The binder, a nanobody, covered a largely helical surface on thioredoxin domain-containing protein 17 from Lepeophtheirus salmonis. Two stretches of the target's chain formed most of this surface, which mixed exposed hydrophobic side chains with charged ones. All structures and binding effects described here were computed, and none was measured.

Target sequence: MKADVHGYEGFLSKVKEMEALGGTLAVLFTGSIDPSSGKSWCPDCVVAEPIVDSVMKDKTEVHFLRVFVGPRDFWKDPQCPFRTNPDTRLKSIPTLIIWKSQSKLDGYDITDPNLIAMLFED

Starting nanobody: QVQLQESGGGVVGPGGSLRLACAFSGRTSGIYAIAWFRQTPGEERDFVAAILLDIGLISYGDFVEGRFTITRDNAKNTVNLQMNFLKPEDTADYYCAAYAKVSSRRSKVYWGQGTQVTVSS

In silico complex, binder last:
């Protein structure tokens, strides 16, 4: 299953639904579209997303959830729930995680298709 | 370690064309992607185009709308950005960036110095 959600409450609802399917769930946290510009406020996310999508095309057995974290000001707040939630504890975006595991890529590592693929290796 | 040099910027009228080049040297064997960004003073940088060197995946920023083409010349260690139908909104400093593996589990980005593109009547 593949899905996109917007905002923290949408994330909580959808990740619970997709977790119930069983198997591996990959979650990509990315910047939202700024309505004033019509573009993502996160240029690093814009670089990483097509690379992640390219690798995920070949992982048809993996559930993939893309999460648009909300406006830039919401994300930058140190109390942002994506940062404080013990199941996410995000420090930066873009970030790709395997849900409920220690497997995580962020920074520039998330732009390397080989490192993305390695997340799914035992 | 990796050195990048942009060239090909300049002044052009609306509707004109420019061809930017990004020459990369040094420890280039780890480079897996080259991207172009642009920036105007006081604004966040904008994604323009990227190419993954092994699989040839190409992506563009939405504002490009088919006007720009990114290409690679393996023989010269360069990546080019052909820019057509230029608009005043395309006026910016254009930077290339090299995404490189620095260890088995780490990647890094290297930046060029930039080349100015000015589109004016």
């Amino acid at each position: 299953m593949k899905a996109d959600v917007h905002g923290y409450e949408g994330f909580l609802s959808k990740v619970k639904e997709m977790e119930a399917l069983g198997g591996t769930l990959a979650v990509l946290f990315t910047g939202s579209i700024d309505p004033s510009s019509g573009k993502s406020w996160c240029p690093d996310c814009v670089v990483a997303e097509p690379i992640v999508d390219s690798v995920m095309k070949d992982k048809t057995e993996v559930h993939f959830l893309r999460v648009f974290v909300g406006p830039r000001d919401f994300w930058k707040d140190p109390q942002c729930p994506f940062r404080t939630n013990p199941d996410t504890r995000l420090k930066s975006i873009p970030t790709l995680i395997i849900w409920k595991s220690q497997s995580k890529l962020d920074g520039y590592d998330i732009t390397d298709p080989n490192l993305i693929a390695m997340l799914f290796e035992d | 370690q990796v050195q990048l040099q942009e060239s090909g910027g300049g002044v052009v009228g609306p509707g004109g064309s420019l061809r930017l080049a990004c020459a990369f040297s040094g420890r280039t064997s780890g480079i897996y992607a080259i991207a172009w960004f642009r920036q105007t003073p006081g604004e966040e940088r904008d994604f323009v185009a990227a190419i993954l060197l092994d699989i040839g995946l190409i992506s563009y920023g939405d504002f490009v709308e088919g006007r720009f083409t990114i290409t690679r010349d393996n023989a010269k260690n360069t990546v080019n950005l052909q820019m057509n139908f230029l608009k005043p909104e395309d006026t910016a400093d254009y930077y290339c960036a090299a995404y490189a593996k620095v260890s088995s589990r780490r990647s890094k980005v290297y930046w060029g110095q930039g080349t100015q593109v000015t589109v004016s009547s």

Residues were numbered sequentially along each chain, without an antibody numbering scheme. In the starting model, the binder's framework and CDR2 lay over the target helix running from Pro43 to Ser54, while CDR1 and CDR3 met the target segment from Tyr108 to Leu115. Each mutant was made from, and compared with, the best design up to that point, called the incumbent.

## Mutant 1: I55L

The I55L variant was predicted to bind about as strongly as the incumbent, which stayed in place. Binder Ile55, in CDR2, only grazed target Ser54, and leucine made no lasting contact. Exchanging these similar side chains at the rim probably left little to gain or lose.

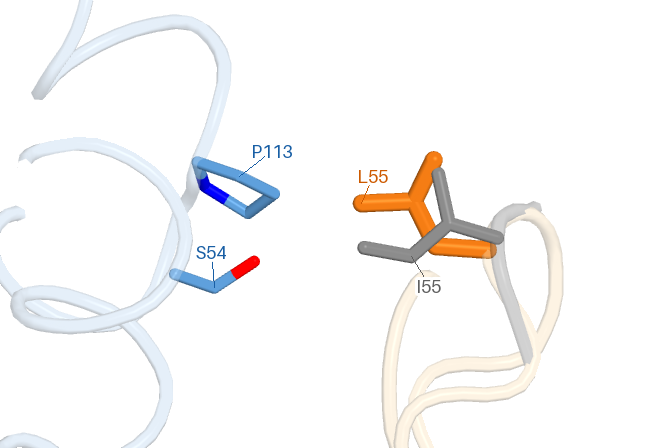
The I55L swap near target Ser54 and Pro113, with the old side chain in gray, the new one in orange and target residues in blue. Each close-up shows one of several predicted models, with close polar atoms joined by dashes; the description keeps to bonds found in a majority of the models.

## Mutant 2: S107L

S107L pushed predicted binding sharply downward and was discarded. Binder Ser107, in CDR3, rested against target Tyr108 and hydrogen-bonded to target Asp112 and, through its own backbone, to target Asp109. The mutant could not be placed reliably. Leucine lacks a hydroxyl, and its nonpolar bulk plausibly fitted badly between the aspartates.

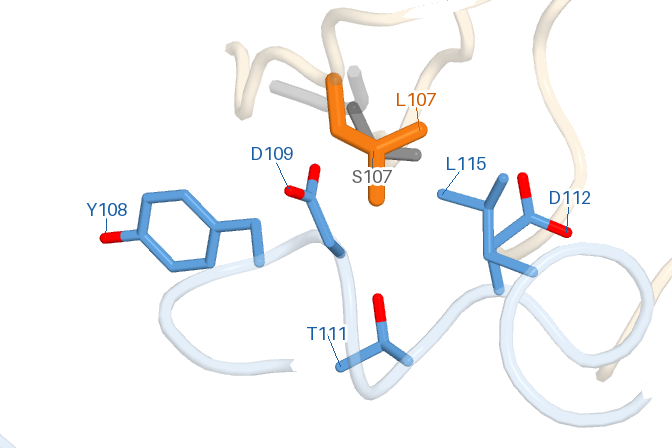
S107L laid onto the earlier design's pose, with target Tyr108, Asp109, Thr111, Asp112 and Leu115.

## Mutant 3: L52Q+K101Y

The modelled interaction of L52Q+K101Y lost much strength against the incumbent, and the pair was dropped. Binder Leu52, in CDR2, had lain against target Ile51 and Pro113, while binder Lys101, in CDR3, had formed a salt bridge with target Asp112. No dependable binding mode emerged. Either the new polarity at a hydrophobic contact or the missing charge could have been responsible.

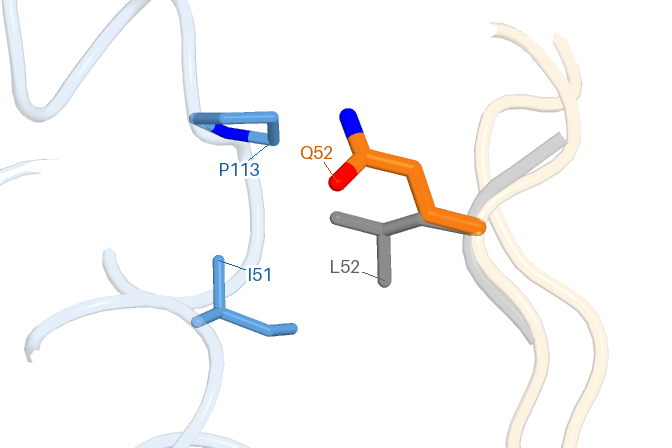
The L52Q swap laid onto the earlier design's pose, with target Ile51 and Pro113.

## Mutant 4: K101Y

On its own, K101Y was predicted to bind far less strongly than the incumbent and was rejected. Its placement was again uncertain, and neutral tyrosine could not have replaced the salt bridge to target Asp112. This swap sufficed to account for the preceding loss, leaving the effect of L52Q unknown.

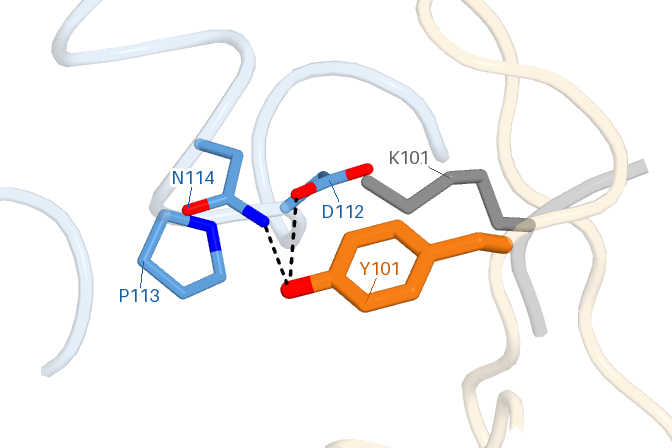
The K101Y swap with target Asp112, Pro113 and Asn114.

## Mutant 5: R105T

R105T lowered predicted binding and was not kept. Binder Arg105, in CDR3, had only brushed target Asp109 and Leu115, yet the threonine mutant had no well-defined pose. Such faint contacts did not explain the decline, although a positive charge near the acidic patch may have helped from a distance.

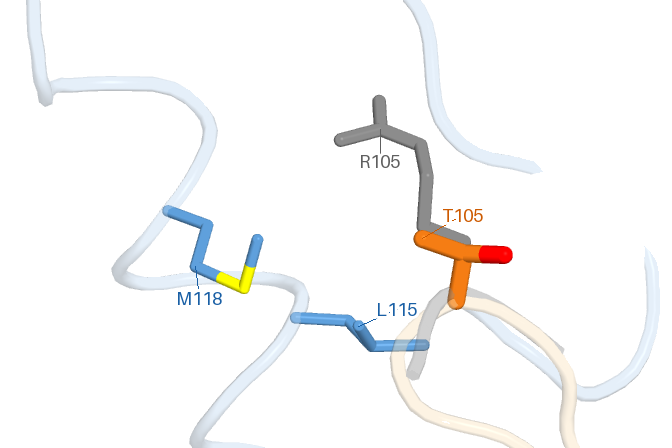
The R105T swap with target Leu115 and Met118.

## Mutant 6: S104A

The computed interaction of S104A kept roughly the strength of the incumbent, which was retained. Serine and alanine at this CDR3 position both made only glancing contact with target Leu115, so the hydroxyl appeared dispensable.

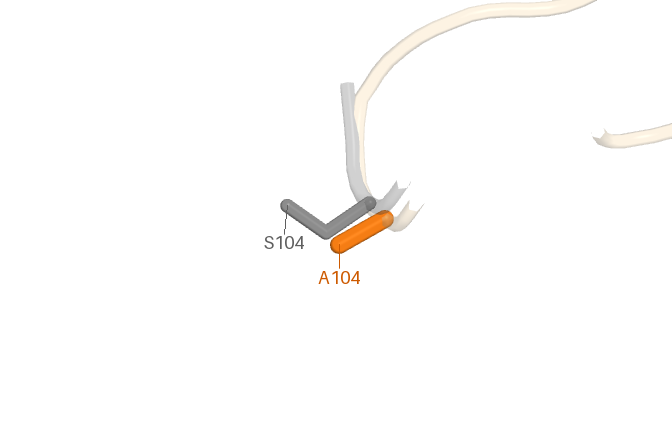
The S104A swap, with no target residue close enough to be drawn.

## Mutant 7: V109Q

The V109Q variant was predicted to bind more strongly and became the incumbent. Binder Val109, in CDR3, had leaned on target Tyr108; glutamine preserved that contact and added a hydrogen bond to the same residue. Its longer side chain and terminal amide seemed well matched to tyrosine, which offers both a ring and polar groups. Binder Tyr99 also gained contact with target Tyr108, as did binder Leu57 with target Ile51.

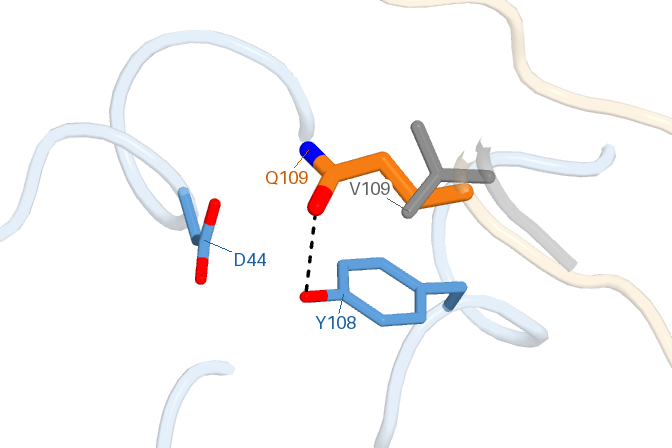
The V109Q swap with target Asp44 and Tyr108.

## Mutant 8: K101R

K101R moved predicted binding upward and was carried forward. Like lysine, binder Arg101 formed a salt bridge with target Asp112, but it also lay closely against that residue. The broad, flat guanidinium group probably provided extra contact while preserving the charge that tyrosine had lacked.

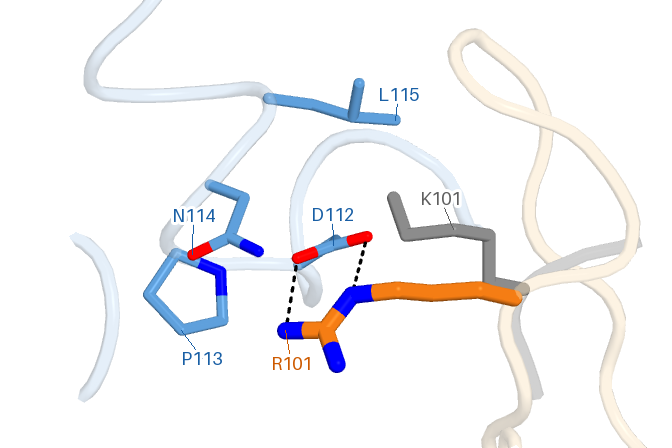
The K101R swap with target Asp112, Pro113, Asn114 and Leu115.

## Mutant 9: Y99F

The modelled interaction of Y99F was much weaker than the incumbent's, and the swap was discarded. Binder Tyr99, in CDR3, had spanned target Val47, Tyr108 and Thr111. Phenylalanine instead met target Pro43 and Val47 in a shifted pose, and binder Tyr32 lost its hydrogen bonds to target Thr111 and the backbone of target Tyr108, along with its contact with target Asp112.

New contacts, including a salt bridge from binder Glu43 to target Lys39, apparently did not compensate. The Tyr99 hydroxyl may have helped hold the binder in register, although no hydrogen bond had been seen for it.

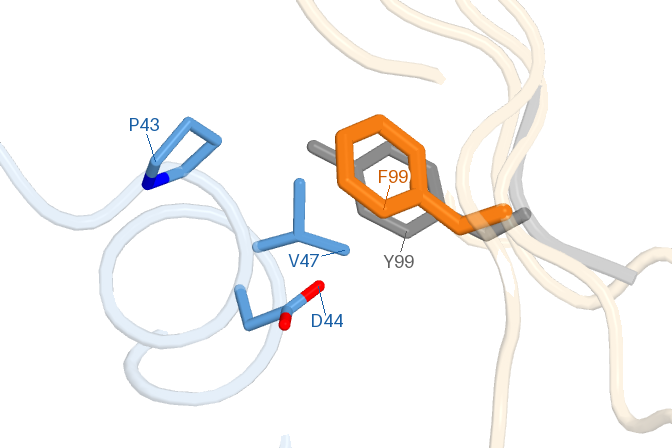
Y99F with the old binder laid onto the new pose, showing target Pro43, Asp44 and Val47.

## Mutant 10: S107G

The S107G variant was expected to bind far less strongly than the incumbent and was set aside. Glycine kept the backbone hydrogen bond to target Asp109 but lost the bond to target Asp112, and binder Tyr32 came away from target Pro113. Since leucine had also fared poorly, smallness alone seemed insufficient; glycine may additionally have loosened the loop.

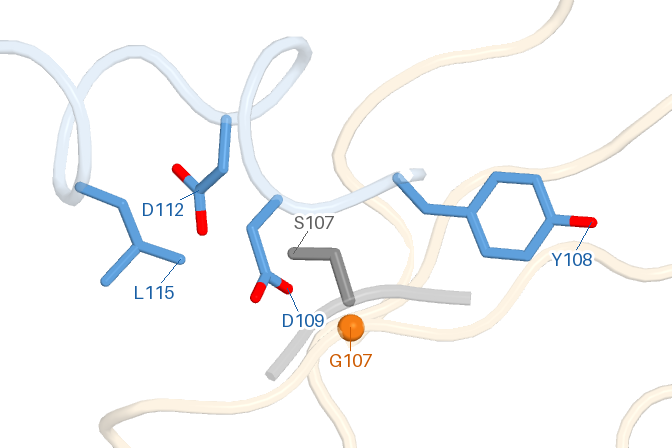
The S107G swap with target Tyr108, Asp109, Asp112 and Leu115.

## Mutant 11: A33L

A33L raised predicted binding and joined the incumbent. Binder Ala33, in CDR1, had no persistent contact, whereas leucine reached target Ile51 and Thr111, probably filling a hydrophobic gap between the two target segments. The gain came despite lost contact between binder Tyr32 and target Pro113 and a lost hydrogen bond between binder Ser107 and target Asp112. The same losses were therefore unlikely to explain the S107G result fully.

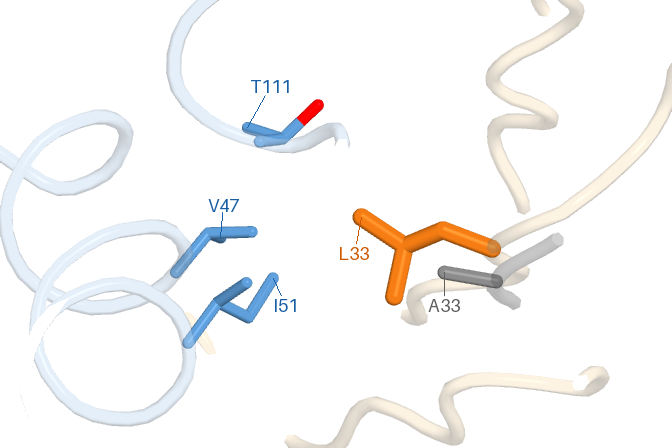
The A33L swap with target Val47, Ile51 and Thr111.

## Mutant 12: R101Q

The computed interaction of R101Q lost considerable strength, so arginine stayed. Glutamine gave up both the salt bridge and the close fit against target Asp112, merely skimming that residue and target Leu115. Together with the tyrosine result, this suggested that binder position 101 needed a positive charge, for which polarity was no substitute.

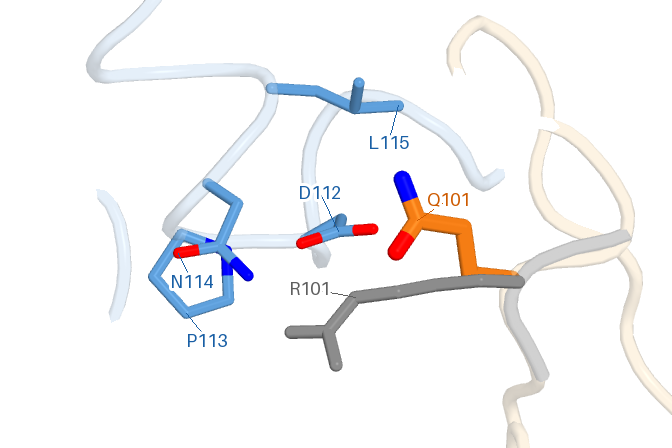
The R101Q swap with target Asp112, Pro113, Asn114 and Leu115.

## Mutant 13: S107K

The S107K variant was predicted to bind much less strongly than the incumbent and was rejected. Lysine touched target Tyr108, Asp109, Asp112 and Leu115 and formed salt bridges with both aspartates. However, serine's backbone hydrogen bond to target Asp109 disappeared, and binder Arg101 lost its close fit against target Asp112. The long side chain may have crowded the loop and competed with that arginine. Across leucine, glycine and lysine, the results pointed to a small side chain that preserved the loop's shape.

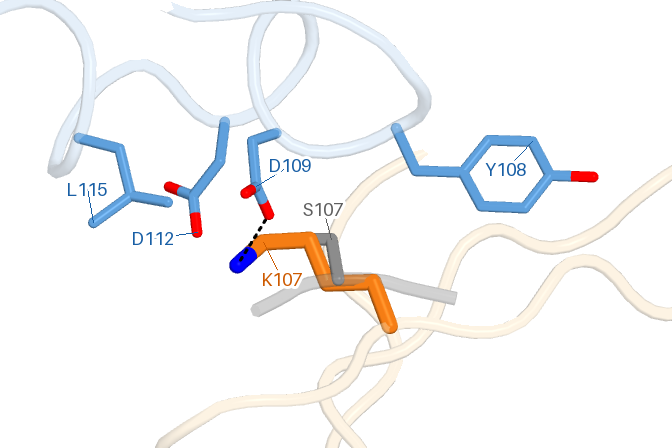
The S107K swap with target Tyr108, Asp109, Asp112 and Leu115.

## Mutant 14: L33P+Y99M

L33P+Y99M drove predicted binding far down, and neither swap was kept. Binder Leu33 had contacted target Ile51 and Thr111, and binder Tyr99 target Tyr108 and Thr111; the mutant yielded no trustworthy arrangement. Proline can distort a backbone, and methionine lacks tyrosine's ring and hydroxyl, but their contributions could not be separated.

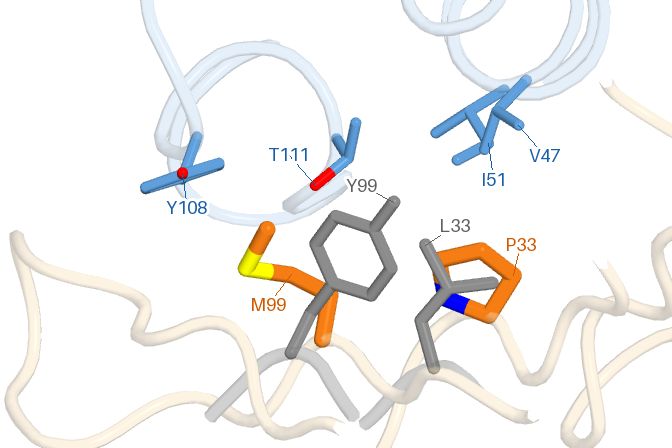
The Y99M and L33P swaps with target Val47, Ile51, Tyr108 and Thr111.

## Mutant 15: R106N

The modelled interaction of R106N roughly matched that of the incumbent, which remained unchanged. Binder Arg106, in CDR3, had only fleeting contact with target Asp109 and Leu115. Asparagine made a backbone hydrogen bond to target Asp109, binder Ser107 engaged that aspartate more closely, and binder Arg105 bonded to the backbone of target Lys104. Why these additions brought no clear gain was not evident from the contacts.

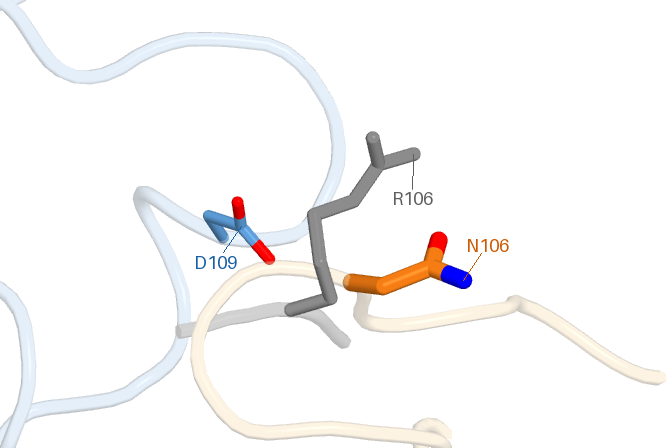
The R106N swap with target Asp109.

## Mutant 16: R106K

The R106K variant was predicted to bind about as strongly as the incumbent and was not adopted. Lysine, like arginine, hardly reached target Asp109 and Leu115. With neutral asparagine also tolerated, this side chain seemed to matter little.

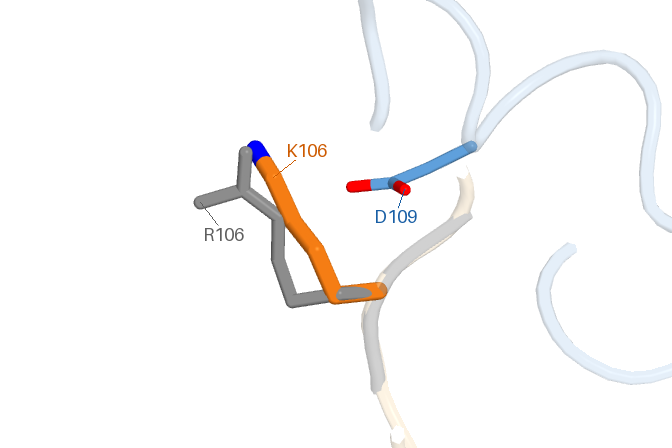
The R106K swap with target Asp109.

## Mutant 17: L53F+S59W

L53F+S59W pushed predicted binding upward, and both CDR2 swaps were kept. Neither leucine nor phenylalanine at binder position 53 made sustained contact. Binder Ser59 had touched only target Pro50, whereas tryptophan covered target Val47, Pro50 and Ile51 and hydrogen-bonded to the backbone of target Val46. Its indole offers both a broad nonpolar face and a hydrogen-bond donor, which plausibly suited this helix, although neither swap was tested alone.

The pair also had apparent costs. Binder Asp54 came near the like-charged target Asp112, binder Leu57 left target Ile51, and binder Ser107 lost contact with target Tyr108.

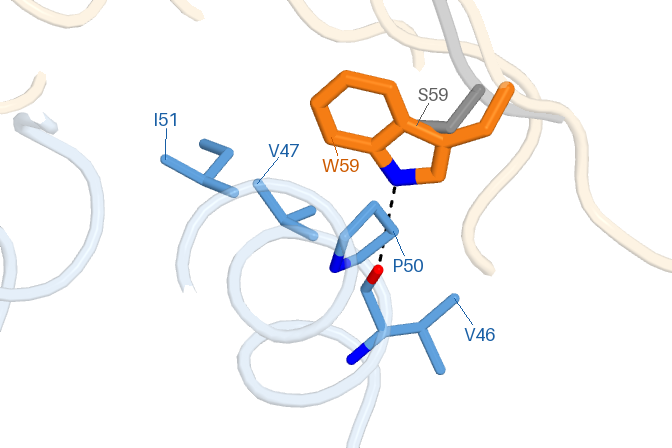
The S59W swap with target Val46, Val47, Pro50 and Ile51.

## The resulting design and the target's preferences

The best design carried A33L+L53F+S59W+K101R+V109Q. It was predicted to bind far more strongly than the starting nanobody, with a confidently modelled interface.

Final nanobody: QVQLQESGGGVVGPGGSLRLACAFSGRTSGIYLIAWFRQTPGEERDFVAAILFDIGLIWYGDFVEGRFTITRDNAKNTVNLQMNFLKPEDTADYYCAAYARVSSRRSKQYWGQGTQVTVSS

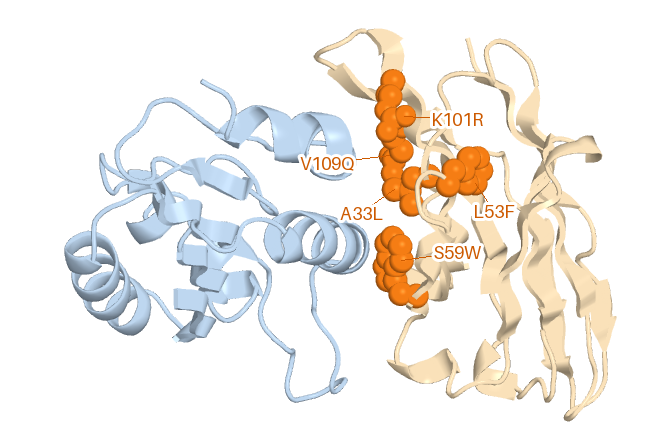
The whole final complex, with the target in pale blue, the binder in pale orange and side chains that differ from the start as orange spheres.

The predictions favored hydrophobic cover for target Pro43, Val46, Val47, Pro50 and Ile51. Binder Phe37, Phe47, Leu52, Leu57 and Trp59 supplied it, with binder Leu33 linking target Ile51 to Thr111. At the margin, binder Glu44 and Asp46 paired with target Arg72 and Lys39, respectively, though these salt bridges went untested.

Around target Tyr108 to Asp112, the preferences were more exact: tyrosine at binder position 99, a positive charge at 101 (arginine over lysine), serine at 107 and glutamine at 109, with binder Tyr32 supplying further hydrogen bonds. Binder positions 55, 104 and 106 tolerated the swaps tried. The predictions argued against neutralizing binder position 101, removing the hydroxyl at 99, replacing Arg105 with threonine, and enlarging or removing the side chain at 107, even when a larger one offered new salt bridges.